# A helical minibinder against L-rhamnose mutarotase

The binder covers a patch of an actinomycete L-rhamnose mutarotase where an alanine-rich helical surface, edged with charged side chains, meets a loop bearing glycines and tryptophans. The binder has 80 residues and lays its second and third helices against this patch. All structures and binding outcomes here are computed, not measured.

Target sequence: MVQRYGMLIRLRPERREEYLRLHAAVWPAVERTLREANIRNFSIFLHDDLLFGYYEYVGEDHDADQARIAADPETQRWWKLTDPCQESLSPREGGAWWTPMEEVWHLAPESLVDEEAP

Starting binder, our initial lead: SAAADELSEEEQEEARELIRRLERLILRAARASKGDEEKSDAFYYAIRPLHQFAYQFNKRPERSAFRGLRYLLEIVREAQ

Structure prediction before any mutation:
Amino acid sequence: MVQRYGMLIRLRPERREEYLRLHAAVWPAVERTLREANIRNFSIFLHDDLLFGYYEYVGEDHDADQARIAADPETQRWWKLTDPCQESLSPREGGAWWTPMEEVWHLAPESLVDEEAP
Amino acid sequence: SAAADELSEEEQEEARELIRRLERLILRAARASKGDEEKSDAFYYAIRPLHQFAYQFNKRPERSAFRGLRYLLEIVREAQ
């Protein structure tokens, strides 16, 4: 039902102040595009020069929704501002801009099957 | 079924070659659109979901991968 996505990218230290300023007031059109692409609970965390992104996906076709995000002109204009602040962790051309993470554990909301039904 | 969704090693390599060909096409289209920033941006930023798709495909090479490639092709077509 809900799919979870974690991803990493480096924050260029010389651009930290600008990155934080931008994310203090993310453009409404960018936020709307994310919501329309079925993205929920999207957070970006920062530690040293590492950005950790997390979101939950409630749609039916993640690839299609990612393509829809990338096709949005306002999102592209936003990325022109944020991209210079970031540096991909992928070592070669053709690597992902944000490096996807493998989920190794998830605490399910239900521990409901711990006995027989009476 | 998970078994029905598995790709042979040969099929996996073919899919990776198709991904590489699509990347080259998108980059050529972006370069050919030099001077039209909006069109060039549309092609260039299509690279981003392609690379995300390729990364996930390398982790789990499933038959559904071909559906993802179709959506990326639509982005390129619509940006023209």

## Helix 2 and the surface around the target's Trp79

The first mutant, Y45L, replaces a helix 2 tyrosine that rests against the target's Gln76, Trp79 and Lys80. It should bind far less avidly than the current lead. No reliable bound arrangement emerges, and I suspect leucine is too small to cover the surface under the ring.

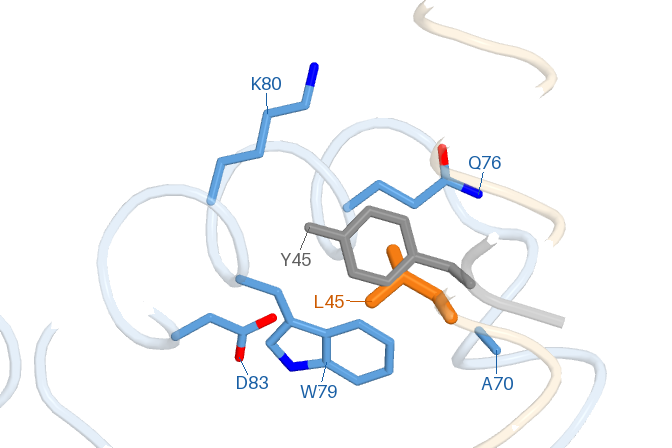
Y45L, with the old side chain in gray, the new one in orange, and target residues including Gln76, Trp79 and Lys80 in blue. Dashes in these pictures mark polar contacts in a single prediction; the description keeps to bonds found in a majority of the models.

R48M removes an arginine that lies against the target's Trp79 and Trp97 and forms a salt bridge with Asp83. Per the model, it probably impairs recognition severely. The binder cannot be placed with confidence. Methionine is long and flexible, but it lacks the charged, flat guanidinium that seems to suit an acid beside tryptophans.

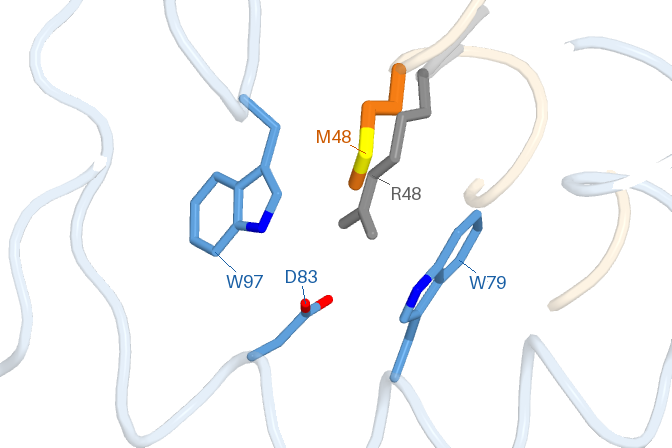
R48M laid onto the earlier pose, with target Trp79, Asp83 and Trp97.

E23F changes a helix 1 residue with no stable partner, while E37T removes a salt bridge to the target's Lys80. Together they may leave the binder about equally potent in predicted binding, so the lead stays. Thr37 makes no lasting contact and Phe23 only grazes the target's Gly94. The binder's Leu27 also reaches Gly94, and its Arg31 and Tyr44 make polar contacts with the target's Glu93. Either the bridge matters little or these gains offset it.

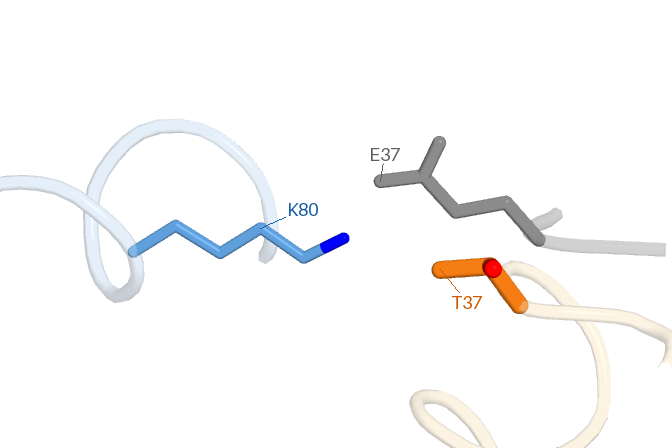
E37T beside target Lys80.

The next mutant combines E37D, at that same bridge, Y45W, at the ring over the target's Trp79, and F53Y, at a residue that brushes the target's Asp63. What they do, basically, is sharply reduce predicted binding. No convincing complex results. Tryptophan may be too bulky at 45, but the mutations cannot be judged separately.

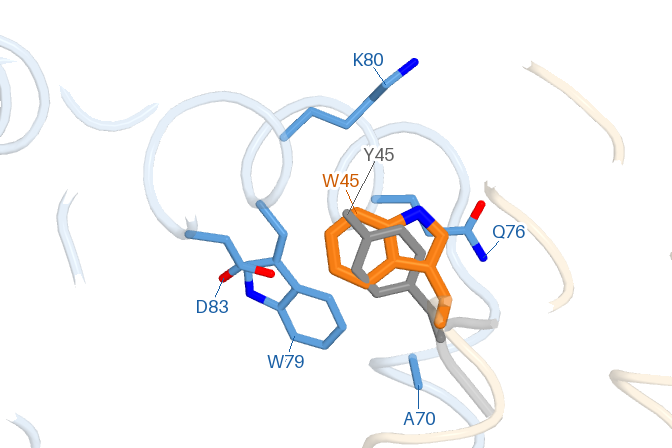
Y45W among target Ala70, Gln76, Trp79, Lys80 and Asp83.

## Helix 3 and the alanine-rich surface

Y71V and I75N come together on helix 3. The tyrosine hydrogen-bonds to the target's Asp61 and touches Ala64, and the isoleucine sits on Ala67. This mutant should bind more avidly, and it becomes the current lead. Val71 covers the target's Ala64 and Ala67, Asn75 hydrogen-bonds to the Ala67 backbone, and the binder's Leu72 now meets Ala67 too. Alanines leave the main chain accessible, so compact side chains may let the helices settle closer.

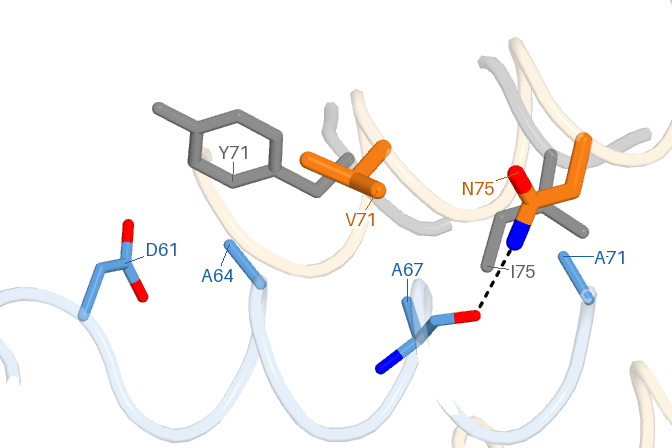
Y71V and I75N opposite target Asp61, Ala64, Ala67 and Ala71.

I47L alters a residue with no regular target contact, and L72I alters the leucine on the target's Ala67. In the model, the pair probably enhances recognition, and both are carried forward. Neither new side chain holds a target contact, but the binder's Phe53 now leans on the target's Asp63, and its Gln56 on Pro100. The benefit looks indirect, perhaps from a shift in the binder's own packing.

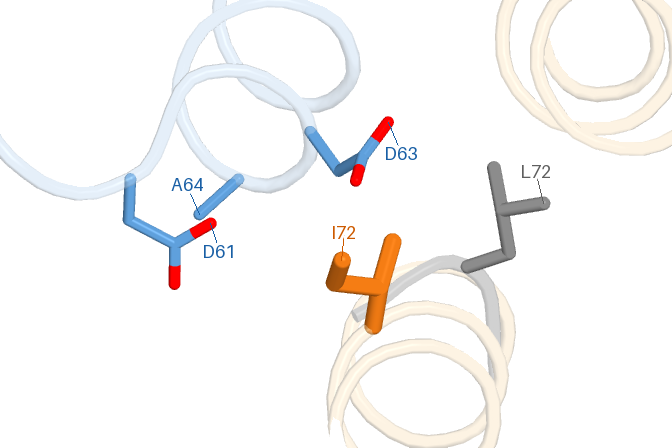
L72I, with the old binder laid onto the new pose, near target Asp61, Asp63 and Ala64.

## The target's tryptophans and glycine loop

R48V returns to the arginine that engages the target's Trp79, Trp97 and Asp83. The prediction is that it may render the binder far less potent at binding than the current lead. There is no dependable pose, and valine presumably offers neither the reach nor the charge.

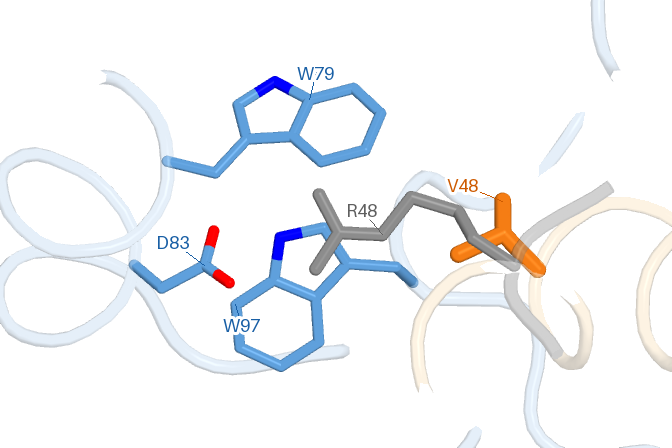
R48V laid onto the earlier pose, beside target Trp79, Asp83 and Trp97.

R48I puts a slightly larger branched residue at the same site. Its basic effect is to cut computed binding steeply. The placement is again uncertain, suggesting that extra hydrocarbon cannot replace the pairing with the target's Asp83.

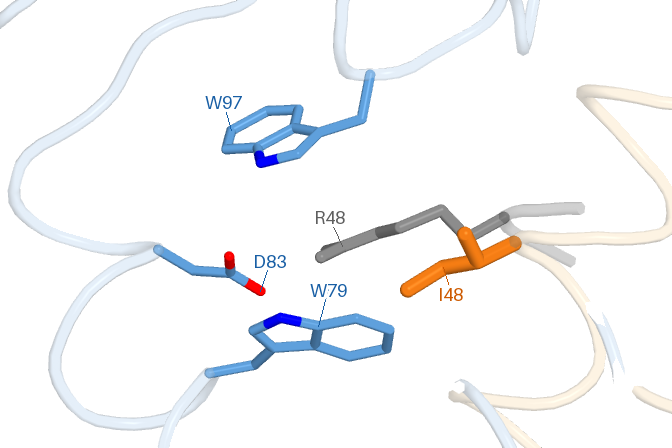
R48I with target Trp79, Asp83 and Trp97.

R48F offers those tryptophans an aromatic ring, while H51L replaces a histidine lying on the target's Gly94. The binder with both should bind much less avidly than the current lead. It finds no well-defined position. His51 may matter, but losing the arginine could alone account for this.

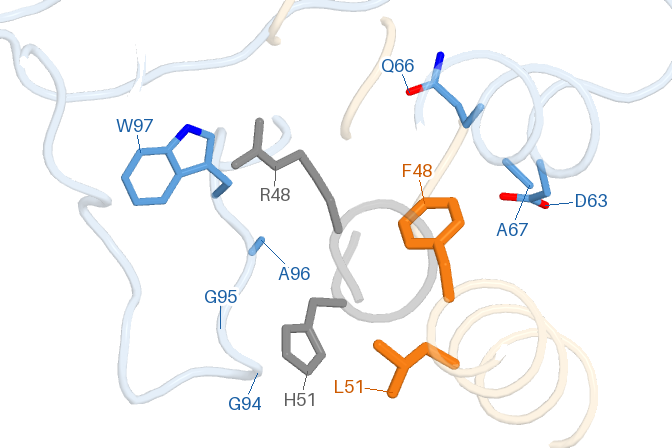
R48F and H51L laid onto the earlier pose, with target residues including Gly94, Gly95 and Trp97.

## Around the target's Asp63

F53I replaces the ring resting on the target's Asp63. Per the model, it probably enhances recognition greatly, and this mutant takes over as lead. Ile53 still touches Asp63, while the binder's Gln56 leaves the target's Pro100. The contacts do not explain so large a gain, though a smaller side chain may fit with less strain.

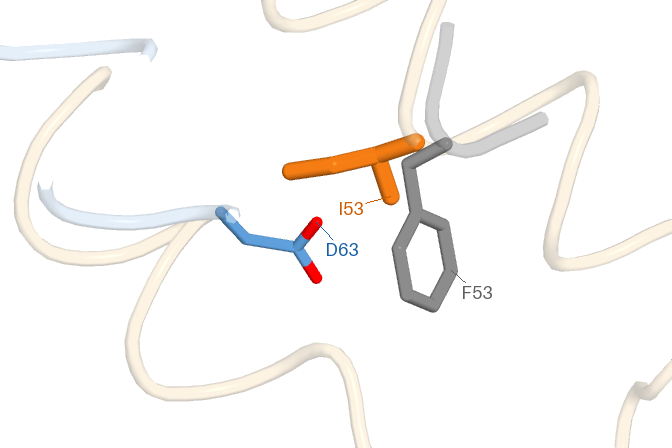
F53I against target Asp63.

I53L changes that isoleucine on Asp63, and N75D changes the asparagine that bonds to the target's Ala67 backbone and touches Ala71. They may make the binder much less potent in modelled binding. Leu53 keeps its contact, but Asp75 has none. The binder's Pro49 and Gln56 pick up the target's Gln66 and Pro100, respectively, while its Glu37 loses the bridge to Lys80. Aspartate's side chain cannot donate a hydrogen bond to a backbone carbonyl, a plausible cause, although leucine may contribute.

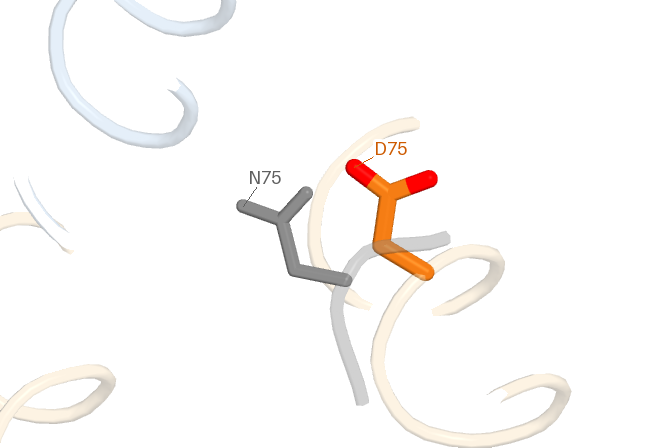
N75D, with the old binder laid onto the new pose and no target residue near enough to draw.

R63S removes the salt bridge between the binder's Arg63, on helix 3, and the target's Asp63. What it does, in essence, is reduce expected binding drastically. No trustworthy complex is obtained. Serine is short and neutral, so the lost charge pairing is the likely reason.

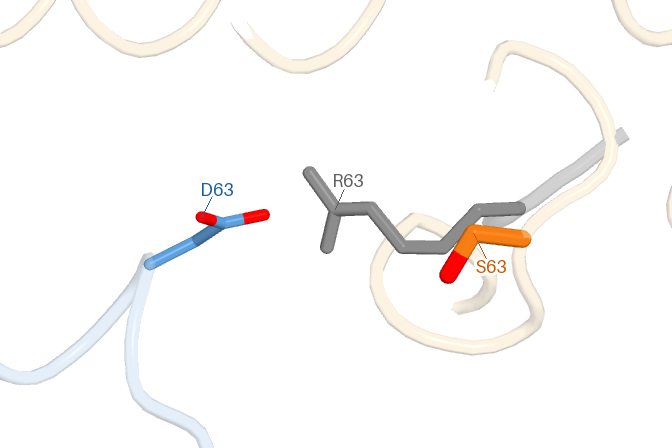
R63S laid onto the earlier pose, beside target Asp63.

## Along the contact face of helix 2

D5E and E62R alter loop residues with no settled target contact, and the accompanying P49D replaces a proline on the target's Ala67 and Ala70. This mutant should bind more avidly than the current lead, and it replaces it. Both loop positions remain unengaged, and Asp49 keeps only Ala70. The binder's Gln52 now touches the target's Ala96 and hydrogen-bonds to the backbone of Trp97 and Trp98, while its Arg48 slips off Trp79. Removing a proline may relax helix 2, but no mutation is isolated here.

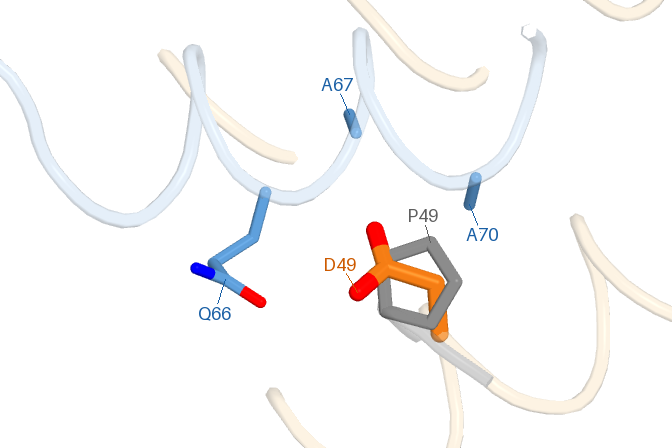
P49D facing target Gln66, Ala67 and Ala70.

D49V swaps the aspartate on the target's Ala70 for a hydrophobic residue. By the model, it probably leaves recognition about as it was, so Asp49 stays. Valine touches the target's Gln66, Ala67 and Ala70 with no evident benefit, which suggests that the charge at 49 is not essential.

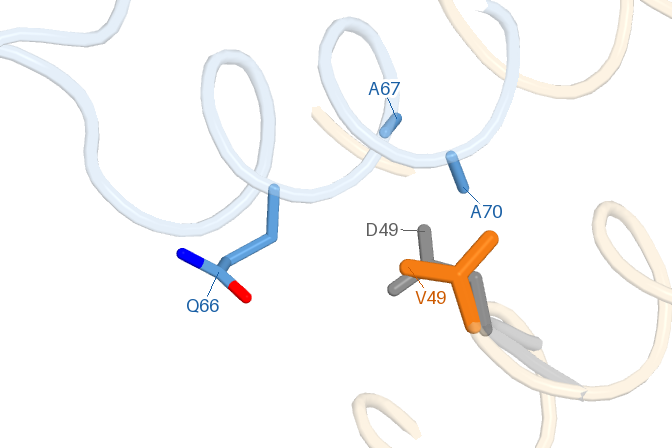
D49V facing target Gln66, Ala67 and Ala70.

E37Y and D41N replace the acids that form salt bridges with the target's Lys80. They may render the binder less potent in predicted binding, and neither is kept. Tyr37 only skims the lysine, while Asn41 lies against it and makes a hydrogen bond. Neutral contacts seem a poorer match for this positive charge.

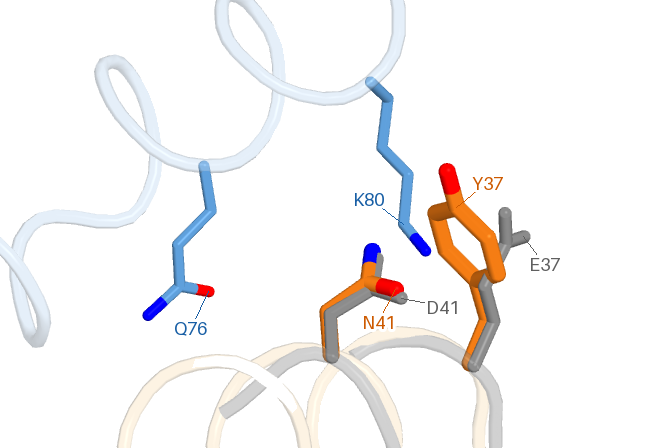
D41N and E37Y near target Gln76 and Lys80.

D49Y enlarges the residue on the target's Ala70, and H51D puts an acid in place of the histidine on Gly94. Basically, they reduce computed binding by a wide margin. No pose is secure enough to interpret. Tyrosine may crowd the target's helix, or aspartate may sit poorly against the glycine loop.

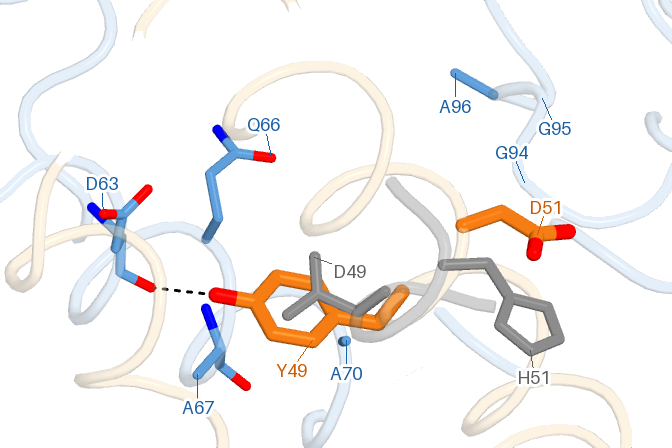
D49Y and H51D with target residues including Ala67, Ala70, Gly94 and Gly95.

## The whole interface

The best design carries Y71V, I75N, I47L, L72I, F53I, D5E, P49D and E62R, and it is predicted to bind far better than the start, in a confidently modelled complex.

Its sequence: SAAAEELSEEEQEEARELIRRLERLILRAARASKGDEEKSDAFYYALRDLHQIAYQFNKRPRRSAFRGLRVILENVREAQ

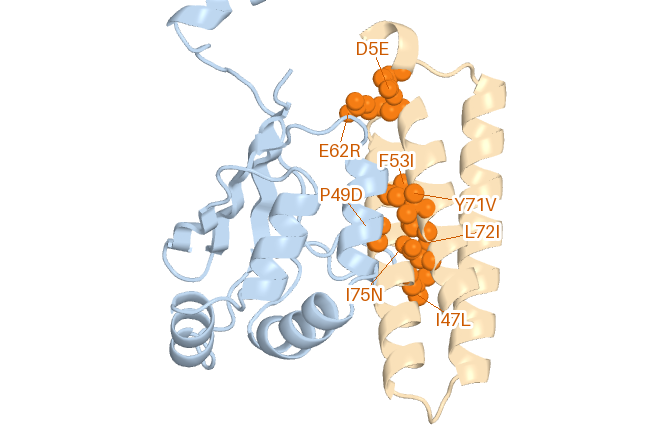
The final complex, with the target pale blue, the binder pale orange and side chains that differ from the start as orange spheres.

The predictions favor a binder anchored by Tyr45, over the target's Gln76, Trp79 and Lys80, and by Arg48, against Asp83 and Trp97. They also favor complementary charges. The binder's Glu37 and Asp41 meet the target's Lys80, its Glu38 meets Arg77, and its Arg67 meets Asp61. The binder's Arg63 is worth keeping too, although its bridge is not evident in the final complex.

Along the target's alanine-rich helix, the preference is for compact hydrophobic residues at binder positions 53 and 71 and a hydrogen-bond donor at 75, with aspartate or valine acceptable at 49. The binder's His51, Gln52, Tyr55 and Gln56 cover the target's loop, with Gln52 bonding to its backbone. The changes to avoid are hydrophobic replacements for Arg48, leucine at 45, serine at 63 and neutralizing 37 and 41 together. Aspartate at 75 and replacements for His51 are also suspect, though they appear only alongside other mutations.